Target, a DUF3224 domain-containing protein from Sphaerobolus stellatus (possibly a single domain of it): MSSTSIKGTISSDPFGSSPTARFIFVMNGKPNGTFVANNNVALTPFKSTSALFTYDEEAALGGTNAYSGTIGAGKFSVTLEDNSTLTADIVGGPADSQSISGSGNWQFALSPH

Starting antibody Fv: VH: QVQLVQSGAEVKKPGSSVKVSCKASGGSISNIDLSWVRQAPGQGLEWMGWILRTFGRINYAQKFQGRVIITADESSNTAYMELNSLKSEDTAVYYCAKLKVYADLEIGRIVTLVPDIWGQGTMVTVSS VL: DIVLTQTPLSLPVSLGDQASISCRSSQSVVSSNGKTYVHWYLQKPGQSPKLLIYKTSNRASGVPDRFSGSGSGTDFTLKISRVEAEDLGVYFCSQADPNNVITFGAGTKLELK

Backbone model:
């Protein structure tokens, strides 16, 4: 029942005029983590400053994390294999909603003791 | 699904070193959090250390600090555990195991670590 | 350092019996959600350990529903509702301490009478 949402930014990487298969989600403030992902196909450039990572109880980190979902019509939504989600209202991306899938990895800055 | 395949059995003399390899398939070693665990004959499991790529951290059990080195080679997709200054009590099966990490991101702490995929083990025998 | 004490050390059973294995932690490792976690493994002769239960009560993929885990605080239990021949072997509990040191119990051998 309890879920936690962490705010961040998300964008295609590199962001520019050309499609790319990579995107990055960056958490705002602490914890200072990133999810670096490679989509199976190139994505129309997009970005958001209002992305959310949502998970139940504890976040399942480590290893490669598969995801599937949709992008387009001003929205981004993927579900990771542990049922956590990355969601955002976006600038850019495809005009119509389309399916996406891929995998990514979490990285965190070194924690103090 | 990730699979871990370890190097073959070794026979070593006291005072020497051993380097056990753990090759990953179905995933990149650069993205795998990995632990090393040993099991002396007829005994239980003893944690030796881990490398958490998710956090850029390495930690060794105090008992092995100064004798154990855990590394990974991205080009061969292989992790290694090297144990120096071997003694007869180091005779054991050595396992690598992939870790699943569970964290409370609100407080920025790891809650628990779960060895979920294990290599087949490598027998290291230390005898004169 | 955490010490995990398993009881019994040997558990003789007949096929079809219920079995119950206890794991007691020397200190309570409580996450921010008020829960404590133990993991359970089965090791058959000549094999590596296999994960059965993670985070106290969650079955790993492919593990039959006759296995269940429960507990809180310092006291945890693995139950097998109807023992089958493939369930024989040594069961270990495991826990990570607050410094992320991984500890294992000494094991419980489930064996035929």

The site combined a target loop spanning E57 to G63, a largely hydrophobic patch including P31, F53, Y55 and F108, and the C-terminal stretch from N105 onward. Heavy-chain CDR-H3 lay along the loop and reached the patch, CDR-H2 met the strand carrying target F108, and light-chain lysines formed salt bridges with target E57 and E58. Numbering is sequential along each chain rather than by an antibody scheme. All structures and binding effects described here were computed, not measured.

## Variant 1

The heavy-chain mutations were K to S at position 100 and D to I at position 104, joined by light-chain S to D at position 31. The old residues only grazed the target: the lysine at A60, L61 and G62, the aspartate at Y55, and the serine at E58. Together the mutations were expected to hurt binding greatly, so the starting design remained the baseline. No reliable pose emerged to show why, although the new light-chain aspartate may have repelled target E58.

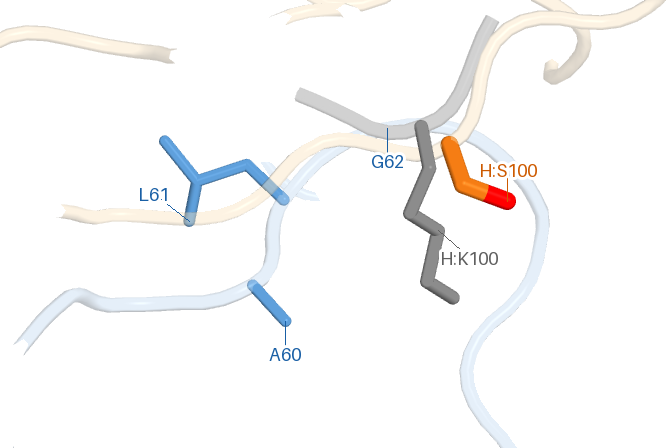
Heavy-chain K to S at position 100, overlaid on the baseline pose near target A60, L61 and G62, with the old side chain gray, the new one orange and target residues blue. In every panel, a dashed line is a polar contact in that particular model; only those that persist from model to model count as bonds in the text.

## Variant 2

Heavy-chain F to M at position 55 and A to V at position 103 accompanied light-chain N to R at position 33. The phenylalanine had rested against target L61 and F108, the alanine had contacted A59 and L61, and the asparagine had hydrogen-bonded to E58. This set was expected to hurt and was dropped. The methionine met target L110 instead, the valine kept the alanine's contacts, and the arginine traded E58 for S2, T4 and E57. Lost aromatic packing was one plausible cause.

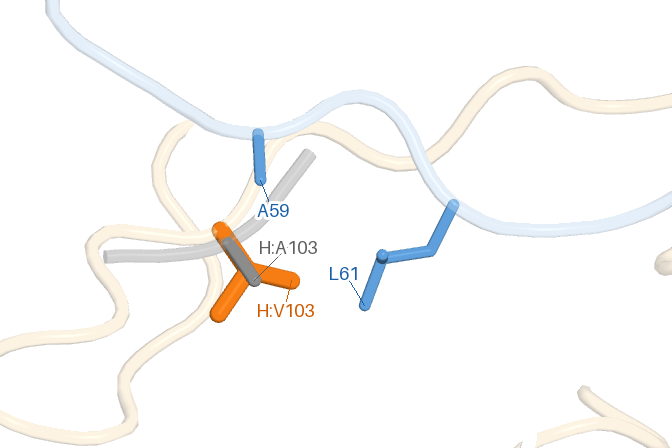
Heavy-chain A to V at position 103, with target A59 and L61.

## Variant 3

Three heavy-chain mutations came together: R to Q at position 53, D to K at position 104, and G to D at position 108. The old aspartate had brushed target Y55, while the other two lacked steady contacts. The combination was expected to help and became the baseline. Heavy-chain D108 packed against target L110 and S111 and hydrogen-bonded to S111 and H113, while the heavy-chain Q53 backbone bonded to target Q107. Engaging the target's tail may have outweighed contacts lost at A59 and L61, but no mutation could be credited alone.

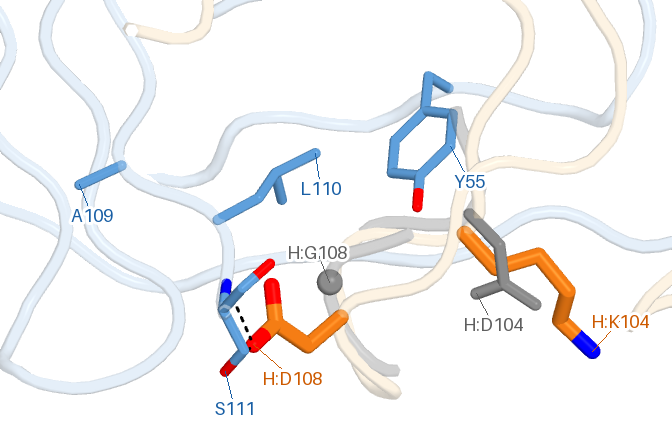
Heavy-chain G to D at position 108 and D to K at position 104, with target Y55, A109, L110 and S111.

## Variant 4

Heavy-chain A to V at position 103 was paired with the reversal of D to G at position 108. The alanine had lightly touched target Y55 and L61, and the aspartate had held the tail. Little change in binding was expected, and the baseline stood. In a shifted pose, the valine gained a backbone hydrogen bond to target A59 and packing on L61, while the glycine bonded only to H113. Gains and losses may have cancelled.

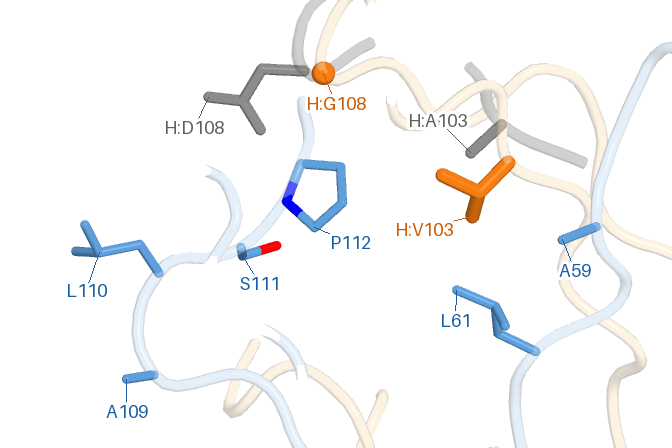
Heavy-chain D to G at position 108 and A to V at position 103, with target A59, L61 and A109 through P112.

## Variant 5

Heavy-chain K to N at position 100 replaced a lysine lying against target A60. The mutation was expected to hurt and was not kept. The asparagine still met A60, so the contacts left the result unexplained; the lysine's length or charge may have mattered.

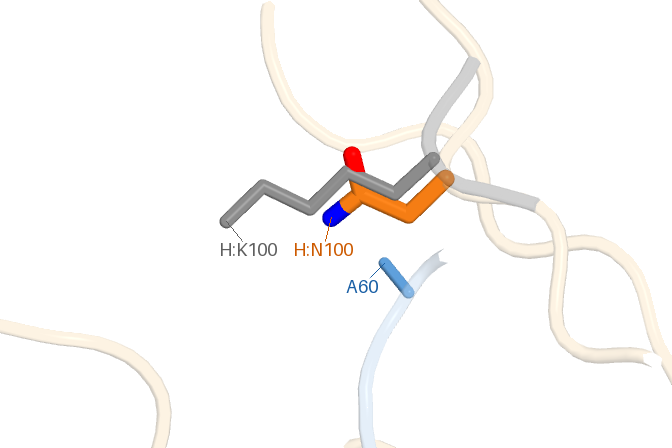
Heavy-chain K to N at position 100, with target A60.

## Variant 6

This variant carried heavy-chain T to L at position 54, Y to L at position 102, and L to V at position 105. The threonine had shared a backbone hydrogen bond with target F108, the tyrosine had covered A59 and A60, and the leucine had sat among P31, F53, Y55, L61 and F108. Expected to hurt severely, the set was discarded. The complex could not be modelled with confidence. A shorter, branched valine might have underfilled the hydrophobic patch, though either other mutation could have contributed.

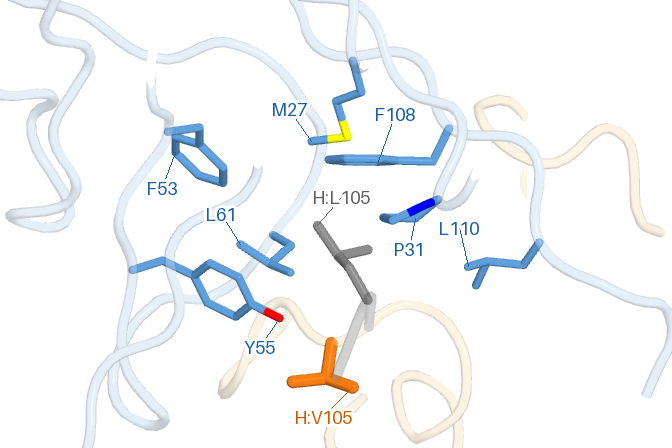
Heavy-chain L to V at position 105, overlaid on the baseline pose among target P31, F53, Y55, L61 and F108.

## Variant 7

The sole mutation was heavy-chain L to Y at position 105, where the leucine had occupied the patch and bonded through its backbone to target Y55. It was expected to hurt greatly, leaving the baseline in place. No dependable pose was found. Tyrosine's larger, rigid ring and polar hydroxyl probably fitted poorly where leucine had sat.

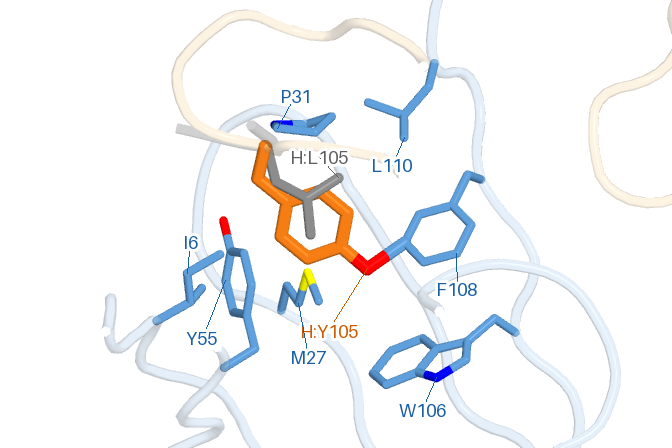
Heavy-chain L to Y at position 105, with target I6, M27, P31, Y55 and F108.

## Variant 8

Heavy-chain Y to W at position 102 enlarged the ring resting on target A59 and A60. This was expected neither to help nor to hurt, and the tyrosine stayed. The tryptophan still packed on target A60 and hydrogen-bonded to the E58 backbone, suggesting that either aromatic suited this loop.

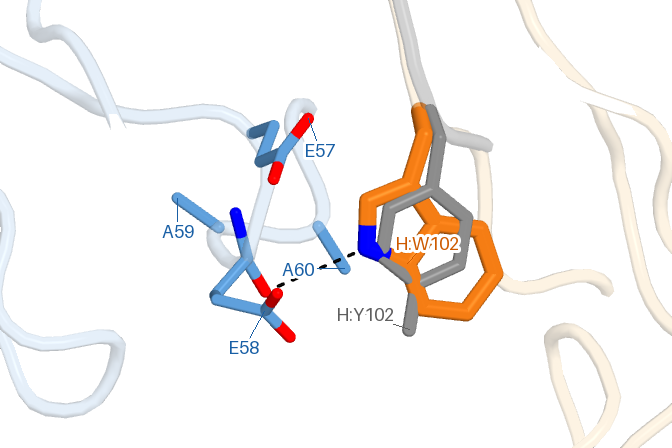
Heavy-chain Y to W at position 102, with target E57 through A60.

## Variant 9

Heavy-chain T to S at position 54 removed a methyl group from a residue whose backbone paired with target F108. The mutation was expected to help and entered the baseline. The serine preserved that pairing, packed against target G62, and added hydrogen bonds to Q107 and the G63 backbone. The smaller side chain probably nestled more easily against the glycines, where the target's backbone was exposed.

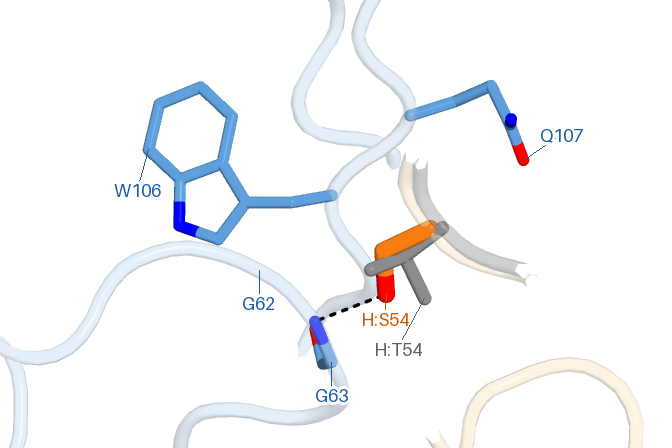
Heavy-chain T to S at position 54, with target G62, G63, W106 and Q107.

## Variant 10

Light-chain A to L at position 96 altered a residue without lasting target contact. Expected binding was essentially unchanged, and the alanine was retained. The leucine did not engage the target either, which likely explained the indifference.

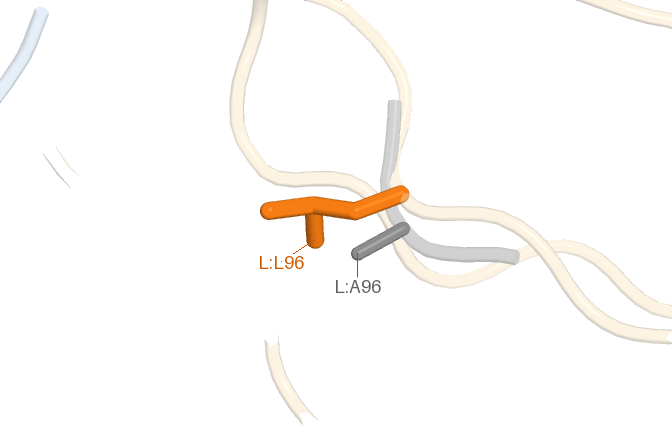
Light-chain A to L at position 96, with no target residue near enough to draw.

## Variant 11

Heavy-chain L to M at position 105 came with light-chain P to I at position 98. The leucine had filled the hydrophobic patch, and the proline had skimmed target H113. The pair was expected to hurt badly and was set aside. The methionine reached target I6, M27 and L110 but lost F53, while the isoleucine backbone bonded to H113. Broader contact may not have made up for leucine's shape, or removing the proline may have loosened CDR-L3.

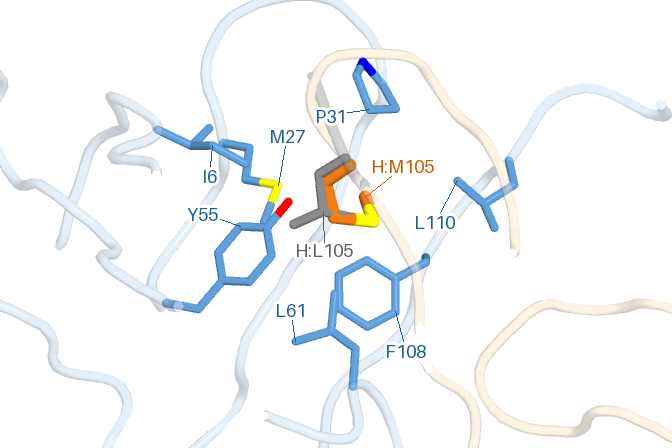
Heavy-chain L to M at position 105, with target I6, M27, P31, Y55, L61, F108 and L110.

## Variant 12

The heavy-chain mutations were W to Y at position 50, which had no stable target contact, and S to Y at position 54, which touched target G62, G63, Q107 and F108. They were expected to hurt substantially, and neither was kept. Heavy-chain Y50 remained out of contact, while Y54 lay against the target's glycines without the hydrogen bonds to G63 and Q107. Bulk at position 54 was a plausible cause, although position 50 could have affected the antibody's own packing.

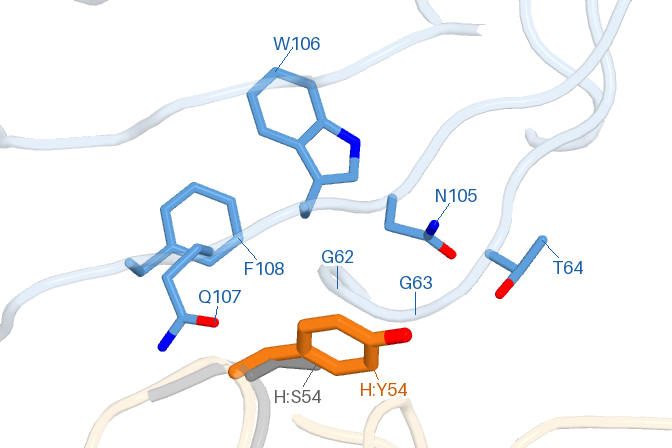
Heavy-chain S to Y at position 54, with target G62 through T64 and N105 through F108.

## Variant 13

Heavy-chain A to I at position 103 and K to L at position 104 made CDR-H3 more hydrophobic. Both old residues had made glancing contact with target Y55, and the alanine also with L61. The baseline was retained, as the pair was expected to hurt greatly. Without a trustworthy pose the cause remained unclear, though the loop presenting heavy-chain L105 may have been distorted.

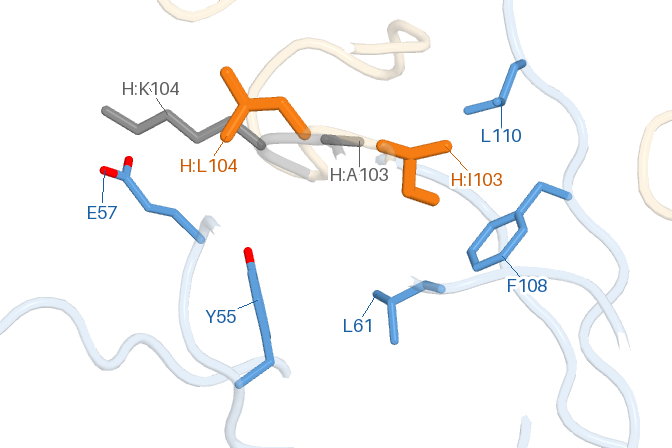
Heavy-chain A to I at position 103 and K to L at position 104, with target Y55, E57, L61, F108 and L110.

## Variant 14

Heavy-chain D to E at position 108 was combined with light-chain V to I at position 29. The aspartate had touched target L110 and bonded to the S111 backbone, whereas the valine had no persistent contact. These mutations were expected to help, and both joined the baseline. The glutamate kept those contacts, added packing on target P31 and S111, and bonded to the S111 side chain. Its extra reach seemed the likelier cause, since the isoleucine stayed off the target, but the two were not tested separately.

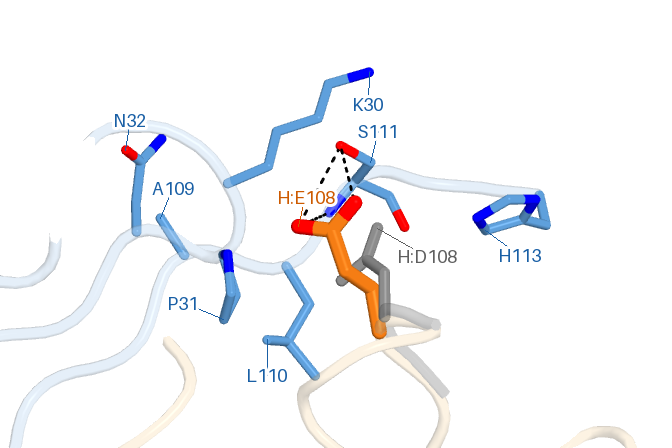
Heavy-chain D to E at position 108, with target P31, L110, S111 and H113.

## Variant 15

Heavy-chain L to K at position 105 replaced the leucine packed against target F53, Y55, L61 and F108. It was expected to hurt severely and was rejected. No convincing pose resulted, probably because burying a charge among these largely nonpolar side chains was costly.

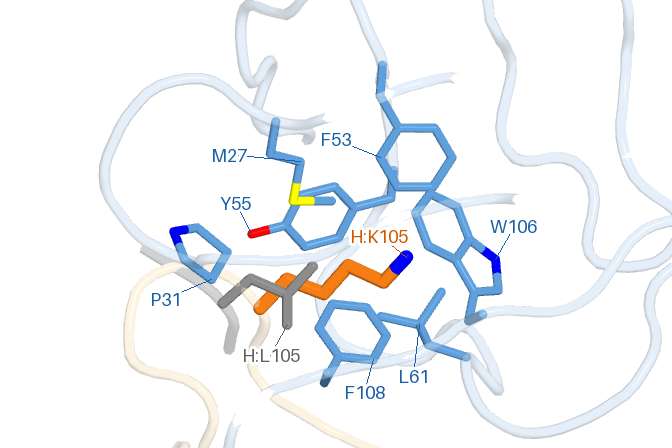
Heavy-chain L to K at position 105, with target F53, Y55, L61 and F108.

## Final design and target preferences

Variant 14 was the best design, with predicted binding far better than at the start. It carried heavy-chain R to Q at position 53, T to S at position 54, D to K at position 104 and G to E at position 108, plus light-chain V to I at position 29.

Final Fv: VH: QVQLVQSGAEVKKPGSSVKVSCKASGGSISNIDLSWVRQAPGQGLEWMGWILQSFGRINYAQKFQGRVIITADESSNTAYMELNSLKSEDTAVYYCAKLKVYAKLEIERIVTLVPDIWGQGTMVTVSS VL: DIVLTQTPLSLPVSLGDQASISCRSSQSIVSSNGKTYVHWYLQKPGQSPKLLIYKTSNRASGVPDRFSGSGSGTDFTLKISRVEAEDLGVYFCSQADPNNVITFGAGTKLELK

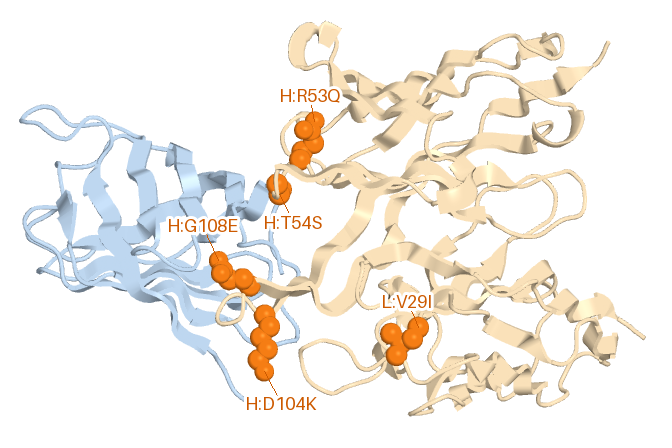
The final complex, with the target pale blue, the antibody pale orange and side chains differing from the start as orange spheres.

The predictions favored a hydrophobic center, with heavy-chain L105 against target F53, Y55, L61 and F108, and aromatic heavy-chain F55 alongside. Around it, they favored a small polar serine at heavy-chain position 54 beside target G62 and G63 and, less certainly, a long hydrogen-bonding glutamate at heavy-chain position 108 reaching target S111. Along the target's loop, lysine was preferred to asparagine at heavy-chain position 100, either tyrosine or tryptophan served at 102, and light-chain K35 kept its salt bridge with target E57.

The clearest substitutions to avoid were tyrosine and lysine at heavy-chain position 105. The predictions also disfavored valine or methionine there, bulky residues at heavy-chain position 54 and aliphatic residues at 104, although each of these was seen only alongside other mutations.